Biochemist: The target is an archease domain-containing protein from Chloroflexota: MVRPPAFEELDHTADLALLIRGATLPELFVNAARAMFAQMTDQEPGQPAVKRRVRVTGIDVESLLVAWLNELLFLSETKREVYSGFQIHSLSARELRATVKGGPSAELDLLIKSATFHNLTVEAGPEGFQATVVLDV

The starting nanobody, numbered sequentially, is: EVQLVESGGGLVQAGGSLGLSCSASGLTDGSIRSGWYRQAPGKQREFVARIRRIGFTYYADTVKGRFTISRDNAKNTVYLQMNSLKPEDTAVYYCSSLGSNFERYWGQGTLVTVSS

Predicted complex (target, then binder):
Amino acid sequence: MVRPPAFEELDHTADLALLIRGATLPELFVNAARAMFAQMTDQEPGQPAVKRRVRVTGIDVESLLVAWLNELLFLSETKREVYSGFQIHSLSARELRATVKGGPSAELDLLIKSATFHNLTVEAGPEGFQATVVLDV
Amino acid sequence: EVQLVESGGGLVQAGGSLGLSCSASGLTDGSIRSGWYRQAPGKQREFVARIRRIGFTYYADTVKGRFTISRDNAKNTVYLQMNSLKPEDTAVYYCSSLGSNFERYWGQGTLVTVSS
Repeated sequence: MVRPPAFEELDHTADLALLIRGATLPELFVNAARAMFAQMTDQEPGQPAVKRRVRVTGIDVESLLVAWLNELLFLSETKREVYSGFQIHSLSARELRATVKGGPSAELDLLIKSATFHNLTVEAGPEGFQATVVLDV
Repeated sequence: EVQLVESGGGLVQAGGSLGLSCSASGLTDGSIRSGWYRQAPGKQREFVARIRRIGFTYYADTVKGRFTISRDNAKNTVYLQMNSLKPEDTAVYYCSSLGSNFERYWGQGTLVTVSS
């Protein structure tokens, strides 16, 4: 059985555009975070041993997704960490609570400045949810 | 099953040039991101170069201006042209790729030895 791709890099963009998929909305948020950090580093998943609790708010699902990704970028920069494990504890229309796991960042291959609202729509489809996220690099 | 196979390694004198290639098989969604890493004896694996599907390239500072990464999407092959080689470029060179479900693939490596 062939699984749908969790993410794809889209052609013809000057910034970094990722089509993110998830069977559920929490999975979409996890896959967005995983894809974002996978762009920044080749660090192996399952690196020790740092856990961070994350809470973000938004006014809709798109703003919540942007807030989620930008909070992770903020933590990554200020703590000098990269994250590879993501557990969403609750996700409502206006709030997300999660635990993220990772470790010290040694060297990043790409710096991402922010996640943007550019043409962002979270859409439901036959295989779950998808969104195109444009990252300012 | 995805396989990455490097070729082109060998012995070269300092100042010389060498081209590496990495042939990928089994990738159904194509290579999203491909790159080259190297590991010298007793050192950690380090980034050398990366190419994105849409053509952007990135290089470690230690190889900028000397190495060029490129790809042939029709052949599912990634290349690393290494010019002006130095003894400190001696390492096992690994090809890498990232799959669309976060699978990370590595080749077995090809040895490059640069003699002074």

All structures and changes in binding here are predictions, not measurements.

The first round makes Ile32→Glu in CDR1, with Arg53→Ile and Tyr58→Arg in CDR2. What happens?

Structural biologist: The starting nanobody has no reliable pose, so the old residues have no known partners. The substitutions are expected to make little difference. The pose stays unresolved, and the start remains the template.

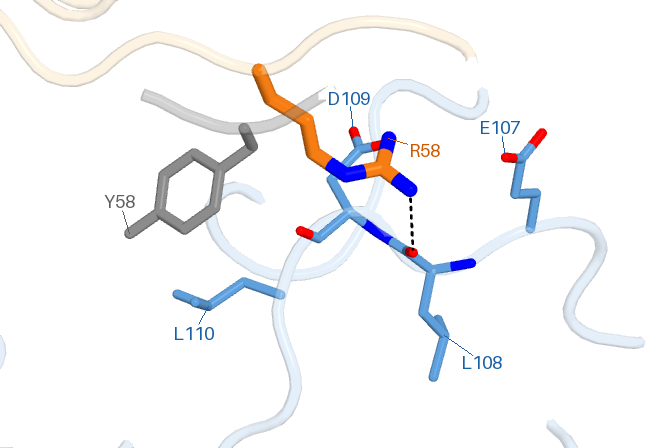
Tyr58→Arg near target Glu107 to Leu110, with the old side chain gray, the new one orange and target residues blue. In every panel, a dashed line is a polar contact in that particular model; the text counts only contacts that most of the models share.

Biochemist: What about Ile32→Val, Ile54→Val in CDR2 and Arg104→Lys in CDR3?

Structural biologist: Again there are no earlier contacts to compare. These are expected to help greatly, and become the template. Val54 rests against the target's Glu9 and Asp11, while Val32 has no consistent partner. Lys104 hydrogen-bonds to the backbone of target Asp42 and pairs with Glu44. Lysine may suit that acidic loop, but no substitution can be credited alone.

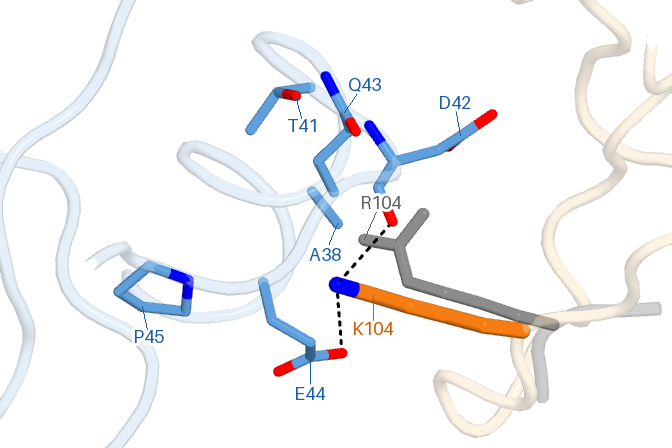
Arg104→Lys beside target Asp42, Gln43 and Glu44.

Biochemist: Next come Arg50→Ile and Arg53→Ala in CDR2, with Ser100→Phe in CDR3.

Structural biologist: Arg50 forms salt bridges with target Asp42 and Asp109 and bonds to Gln39's backbone. Arg53 engages target Glu9 and Asp11, and Ser100 pairs backbone to backbone with target Ala6 and Phe7. The change is expected to hurt badly. No dependable pose remains, perhaps because so much charge pairing disappears.

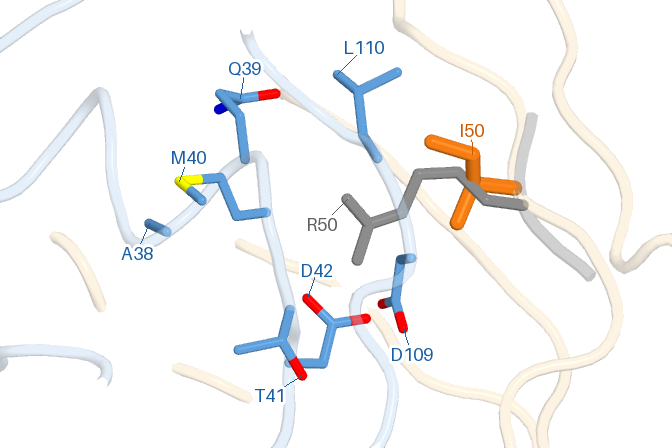
Arg50→Ile near target Gln39, Asp42 and Asp109.

Biochemist: And Arg50→Lys, Tyr58→Met and, in CDR3, Leu98→Val?

Structural biologist: Besides Arg50's salt bridges, this alters Tyr58's packing on target Leu110 and Leu98's on target Phe7 and Ala38. Expect it to hurt severely. The pose becomes uncertain although charge is conserved, so side-chain shape may matter.

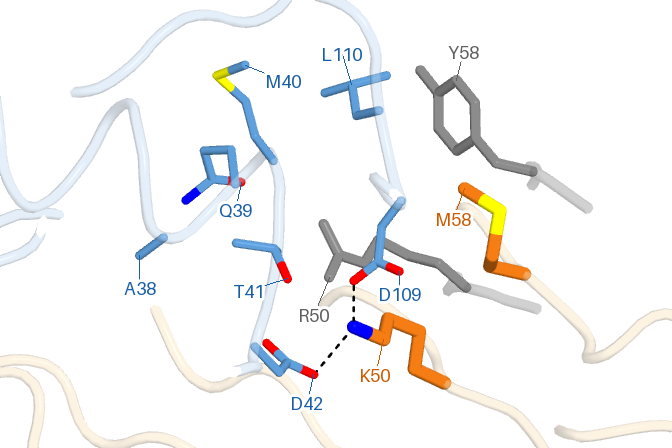
Arg50→Lys and Tyr58→Met near target Asp42, Asp109 and Leu110.

Biochemist: What does Tyr58→Asn do alone?

Structural biologist: It removes the ring lying against target Leu110, and is expected to hurt greatly. The nanobody has no clear placement, suggesting that this template relies on that packing.

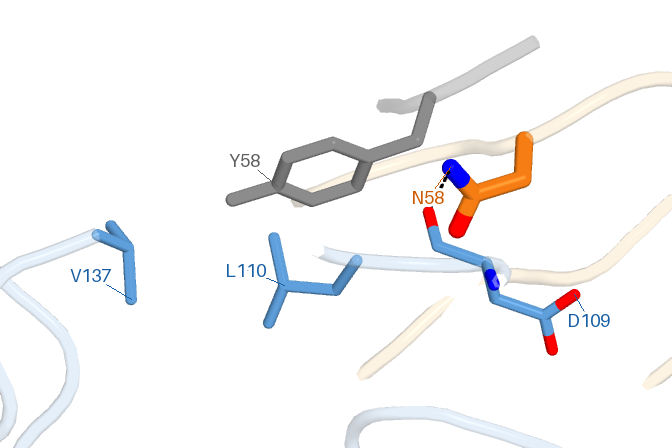
Tyr58→Asn near target Asp109 and Leu110.

Biochemist: And Arg33→Ser in CDR1?

Structural biologist: Arg33 pairs with target Asp42 and bonds to Ala38's backbone. This too is expected to hurt a great deal. Serine finds no lasting partner, and the nanobody's Arg52 loses its bond to target Asp15's backbone. In this template, the long cation probably steadies the interface.

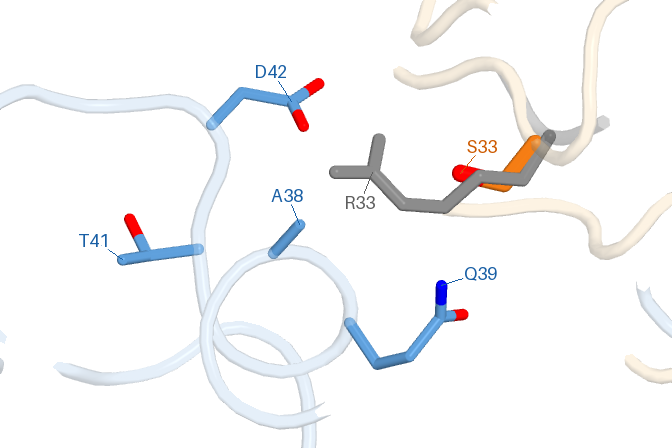
Arg33→Ser near target Ala38 and Asp42.

Biochemist: Suppose we combine Arg33→Lys, Arg53→Glu and Tyr58→Met.

Structural biologist: The old residues meet target Ala38 and Asp42, Glu9 and Asp11, and Leu110, respectively. The combination is expected to hurt. Lys33 keeps arginine's partners and adds target Asp109, and Met58 still reaches Leu110. Glu53, however, disengages, plausibly repelled by the target's acids. The nanobody's Arg50 and Arg52 also lose contacts, so the cause is unclear.

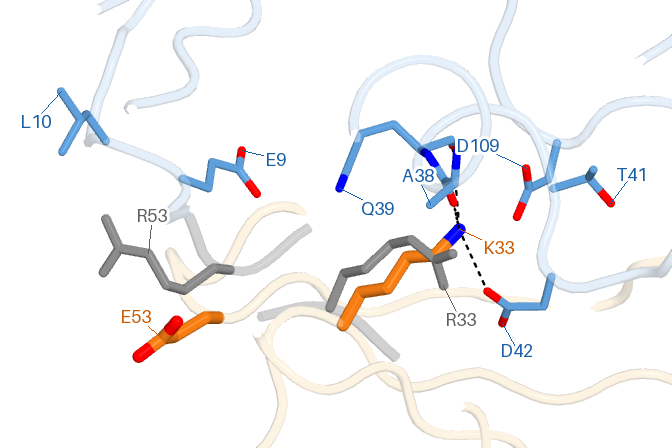
Arg33→Lys and Arg53→Glu near target Glu9, Ala38, Asp42 and Asp109.

Biochemist: How about Arg53→Phe, Tyr58→Gln and, in CDR3, Phe102→Tyr?

Structural biologist: Arg53 meets the target's acids and Tyr58 its Leu110, while Phe102 nestles among target Ala6, Phe7, Asn31, Arg34 and Ala35. Replacing them is expected to hurt badly. The pose is unresolved, and any of them could be responsible.

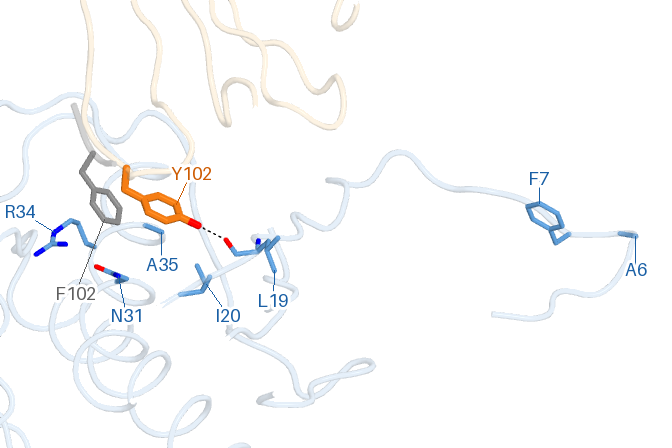
Phe102→Tyr among target Ala6, Phe7, Asn31, Arg34 and Ala35.

Biochemist: What happens with Arg50→Ser?

Structural biologist: It gives up the salt bridges to target Asp42 and Asp109, yet is expected neither to help nor to hurt, so the template stays. Serine makes no consistent contact, but the nanobody's Arg33 and Arg52 now reach target Gln39, while Arg52 leaves Asp15 and Leu16. Those neighbors may compensate.

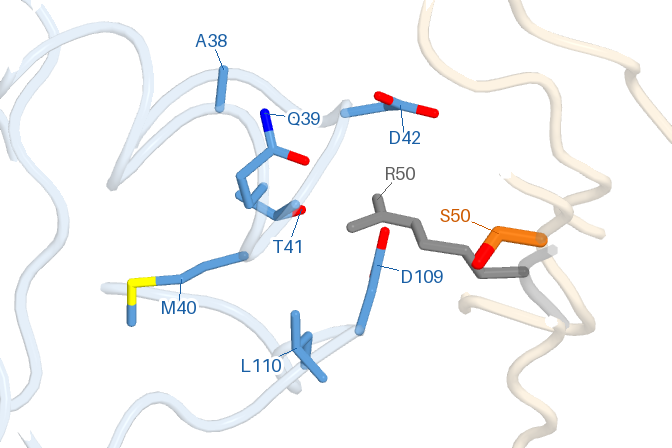
Arg50→Ser near target Gln39, Asp42 and Asp109.

Biochemist: Now CDR3 takes Ser96→Asn, Gly99→Leu and Asn101→Ile.

Structural biologist: Ser96 hydrogen-bonds to target Asp42, Gly99 grazes Phe7, and Asn101 bonds to Ala6's backbone. Together the substitutions are expected to hurt greatly. No convincing pose emerges, possibly because those hydrogen bonds position the loop.

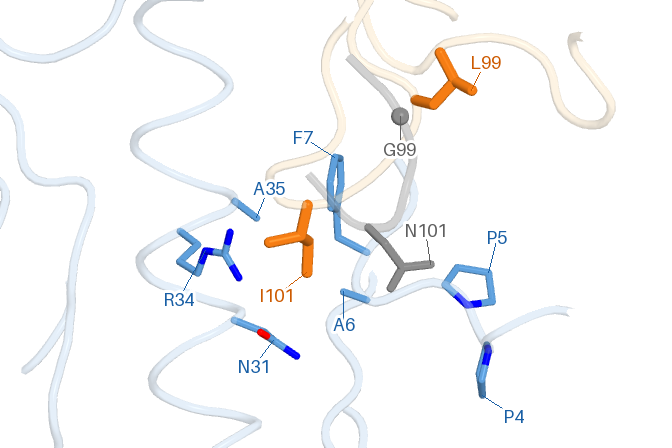
Asn101→Ile and Gly99→Leu, overlaid on the template's pose near target Pro5, Ala6 and Phe7.

Biochemist: And Ser100→Tyr?

Structural biologist: Ser100 lies against target Pro5 and pairs with the backbone of Ala6 and Phe7. Tyrosine is expected to hurt. It touches target Pro5 and Glu8, but the backbone pairing is gone, suggesting that the ring displaces the loop.

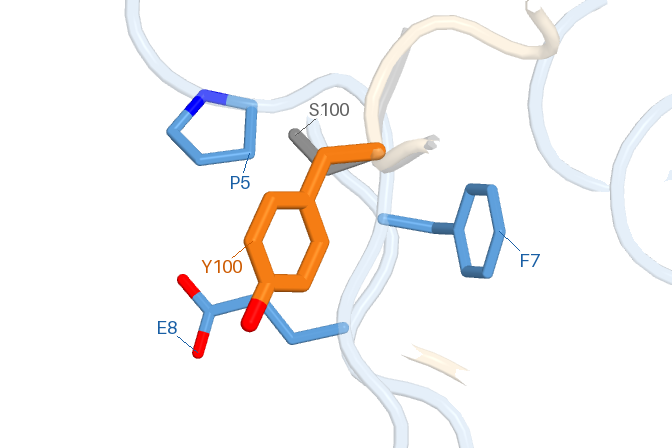
Ser100→Tyr beside target Pro5, Phe7 and Glu8.

Biochemist: What about Tyr58→Asp?

Structural biologist: Trading the ring on target Leu110 for an acid is expected to hurt severely. The pose is indeterminate. Lost packing and repulsion from target Asp109 could both contribute.

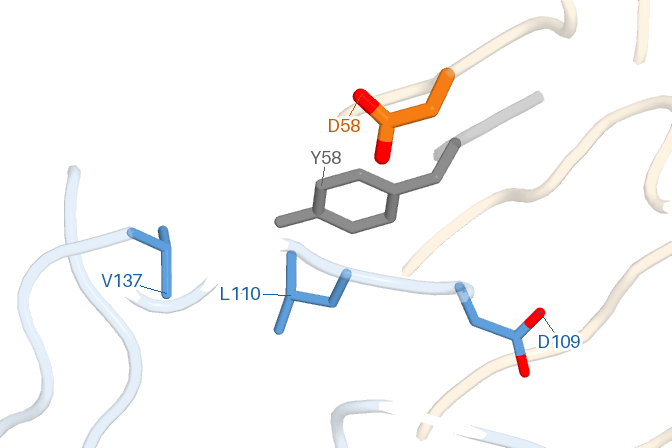
Tyr58→Asp near target Asp109 and Leu110.

Biochemist: And Phe102→Tyr by itself?

Structural biologist: Phe102 sits between the target's Phe7 and the helix carrying Ala35. Just adding a hydroxyl is expected to hurt greatly. No reliable pose survives, so the site is probably too tight or too nonpolar for it.

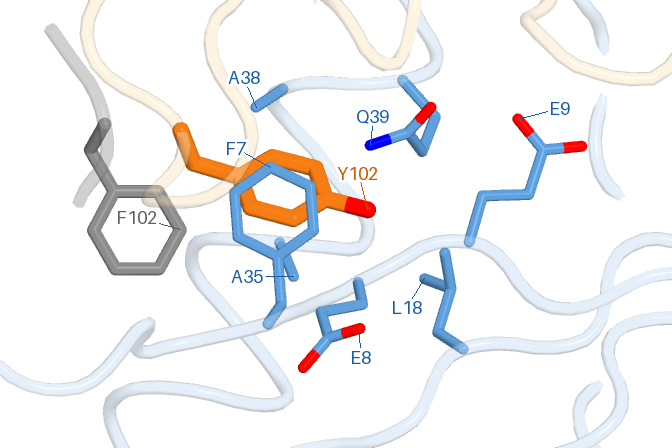
Phe102→Tyr, overlaid on the template's pose near target Phe7, Ala35 and Ala38.

Biochemist: How does Asn101→Asp fare?

Structural biologist: Asn101 bonds to target Ala6's backbone. Aspartate is expected to hurt badly, leaving the placement uncertain. It has asparagine's shape but cannot donate a side-chain hydrogen bond, which may be what Ala6 needs.

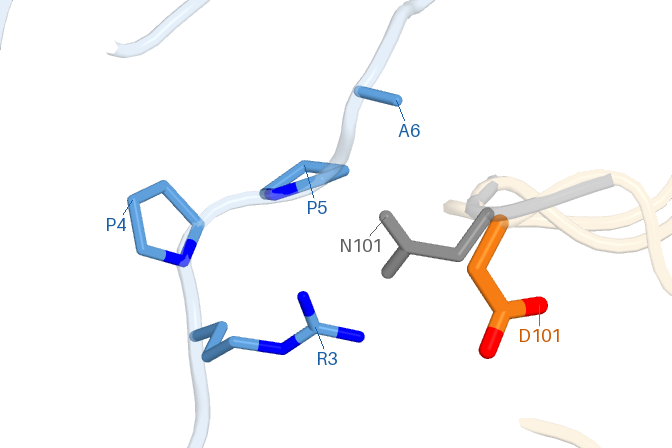
Asn101→Asp near target Pro5 and Ala6.

Biochemist: And Arg50→Tyr?

Structural biologist: A ring replaces the partner of target Asp42 and Asp109, and is expected to hurt greatly. The pose is unresolved. Since serine is tolerated, poor fit is a likelier cause than lost charge alone.

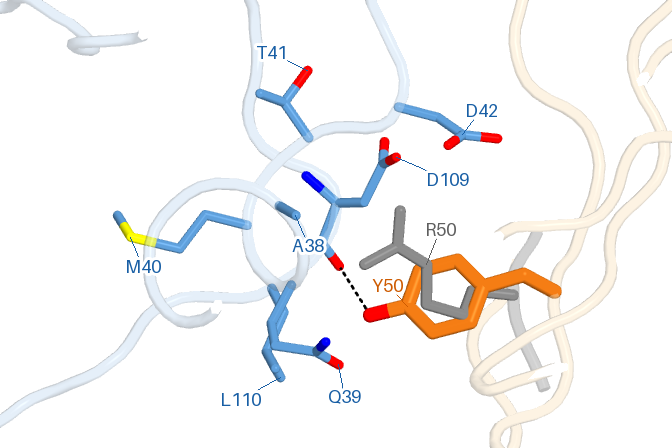
Arg50→Tyr near target Gln39, Asp42 and Asp109.

Biochemist: What if Arg50→Tyr comes with Leu98→Tyr and Lys104→Arg?

Structural biologist: Beyond Arg50's salt bridges, that affects Leu98 on target Phe7 and Ala38, and Lys104 on target Asp42 and Glu44. Expect this to hurt severely, again with no settled pose. Tyr50 does that alone, so we learn little about the others.

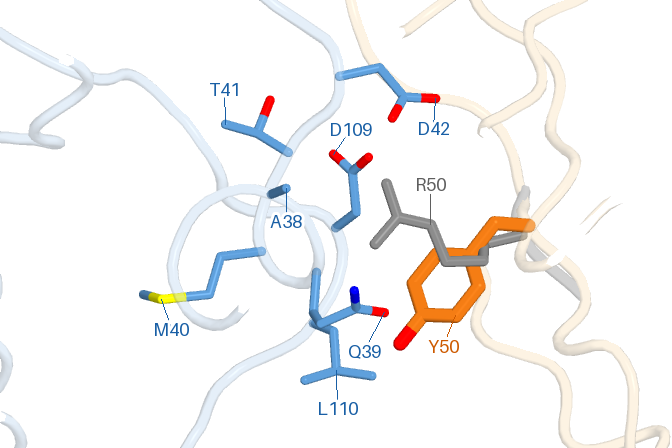
Arg50→Tyr, overlaid on the template's pose near target Asp42 and Asp109.

Biochemist: Next are Arg33→Ser, Gly99→Leu and, in CDR2, Phe56→Arg.

Structural biologist: Arg33 holds target Ala38 and Asp42, Gly99 skims Phe7, and Phe56 lies on Thr13 and Ala14. This set is expected to help, and becomes the template. Arg56 bonds to target His12's backbone, while Ser33 and Leu99 only brush Asp42 and Phe7. The nanobody's framework Trp106 gains contact with target Gln43, though Arg50 and Arg52 lose some contacts. Ser33 alone is unfavorable, so Arg56 or Leu99 presumably compensates.

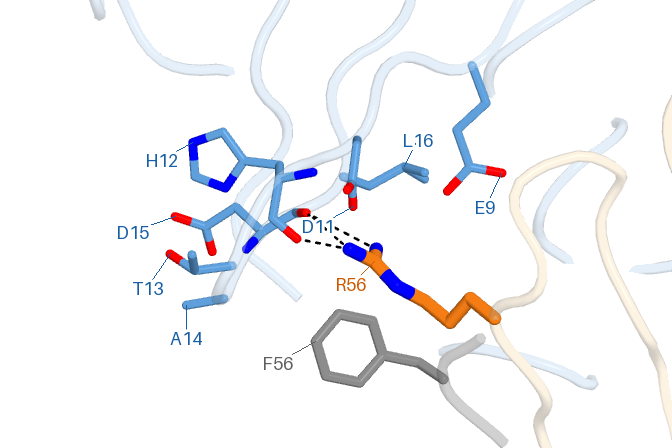
Phe56→Arg beside target His12, Thr13, Ala14 and Asp15.

Biochemist: And Tyr58→Asn on this template?

Structural biologist: Tyr58 still packs against target Leu110. This time the substitution is expected to help, and it is kept. Asn58 only lightly touches target Asp109 and Leu110, which doesn't explain the gain. The preceding substitutions may have made the ring dispensable.

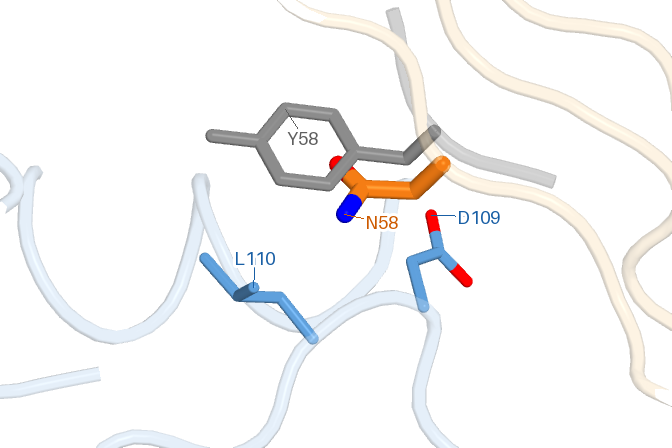
Tyr58→Asn beside target Asp109 and Leu110.

Biochemist: Which design comes out best?

Structural biologist: That one, with a confidently modelled interface and far better predicted binding than the start. It carries Ile32→Val, Arg33→Ser, Ile54→Val, Phe56→Arg, Tyr58→Asn, Gly99→Leu and Arg104→Lys: EVQLVESGGGLVQAGGSLGLSCSASGLTDGSVSSGWYRQAPGKQREFVARIRRVGRTNYADTVKGRFTISRDNAKNTVYLQMNSLKPEDTAVYYCSSLLSNFEKYWGQGTLVTVSS

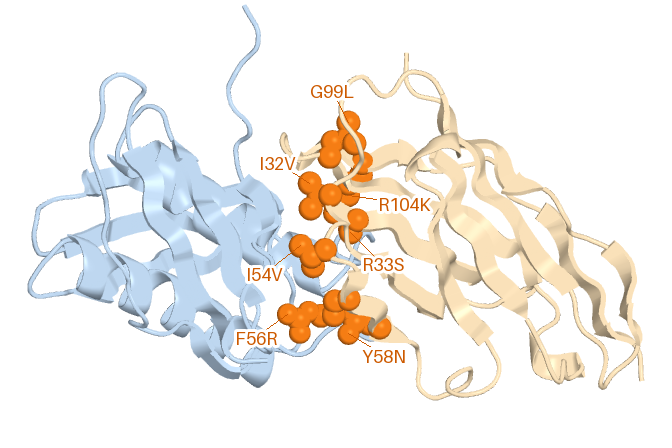
The final complex, with the target pale blue, the nanobody pale orange and side chains that differ from the start as orange spheres.

Biochemist: So what does this target want?

Structural biologist: The predictions favor nonpolar side chains around the target's Phe7, supplied by the nanobody's Val32, Leu98 and Phe102. They also favor a small residue at 100 and a hydrogen-bond donor at 101, where CDR3 meets target Ala6.

The target's acidic surface suits cations and donors. Arg50 pairs with target Asp42 and Asp109, although serine is tolerated in an earlier template. Arg52 pairs with target Glu9, and Arg56 now bonds to the backbone of Ala14 and Asp15. Ser96, Lys104 and the framework's Tyr37, Arg45 and Trp106 hold target Asp42 and Gln43.

The predictions argue against tyrosine at 50, 100 or 102, and aspartate at 58 or 101. Serine at 33 and asparagine at 58 are favored only in the right company, so judge each alongside its neighbors.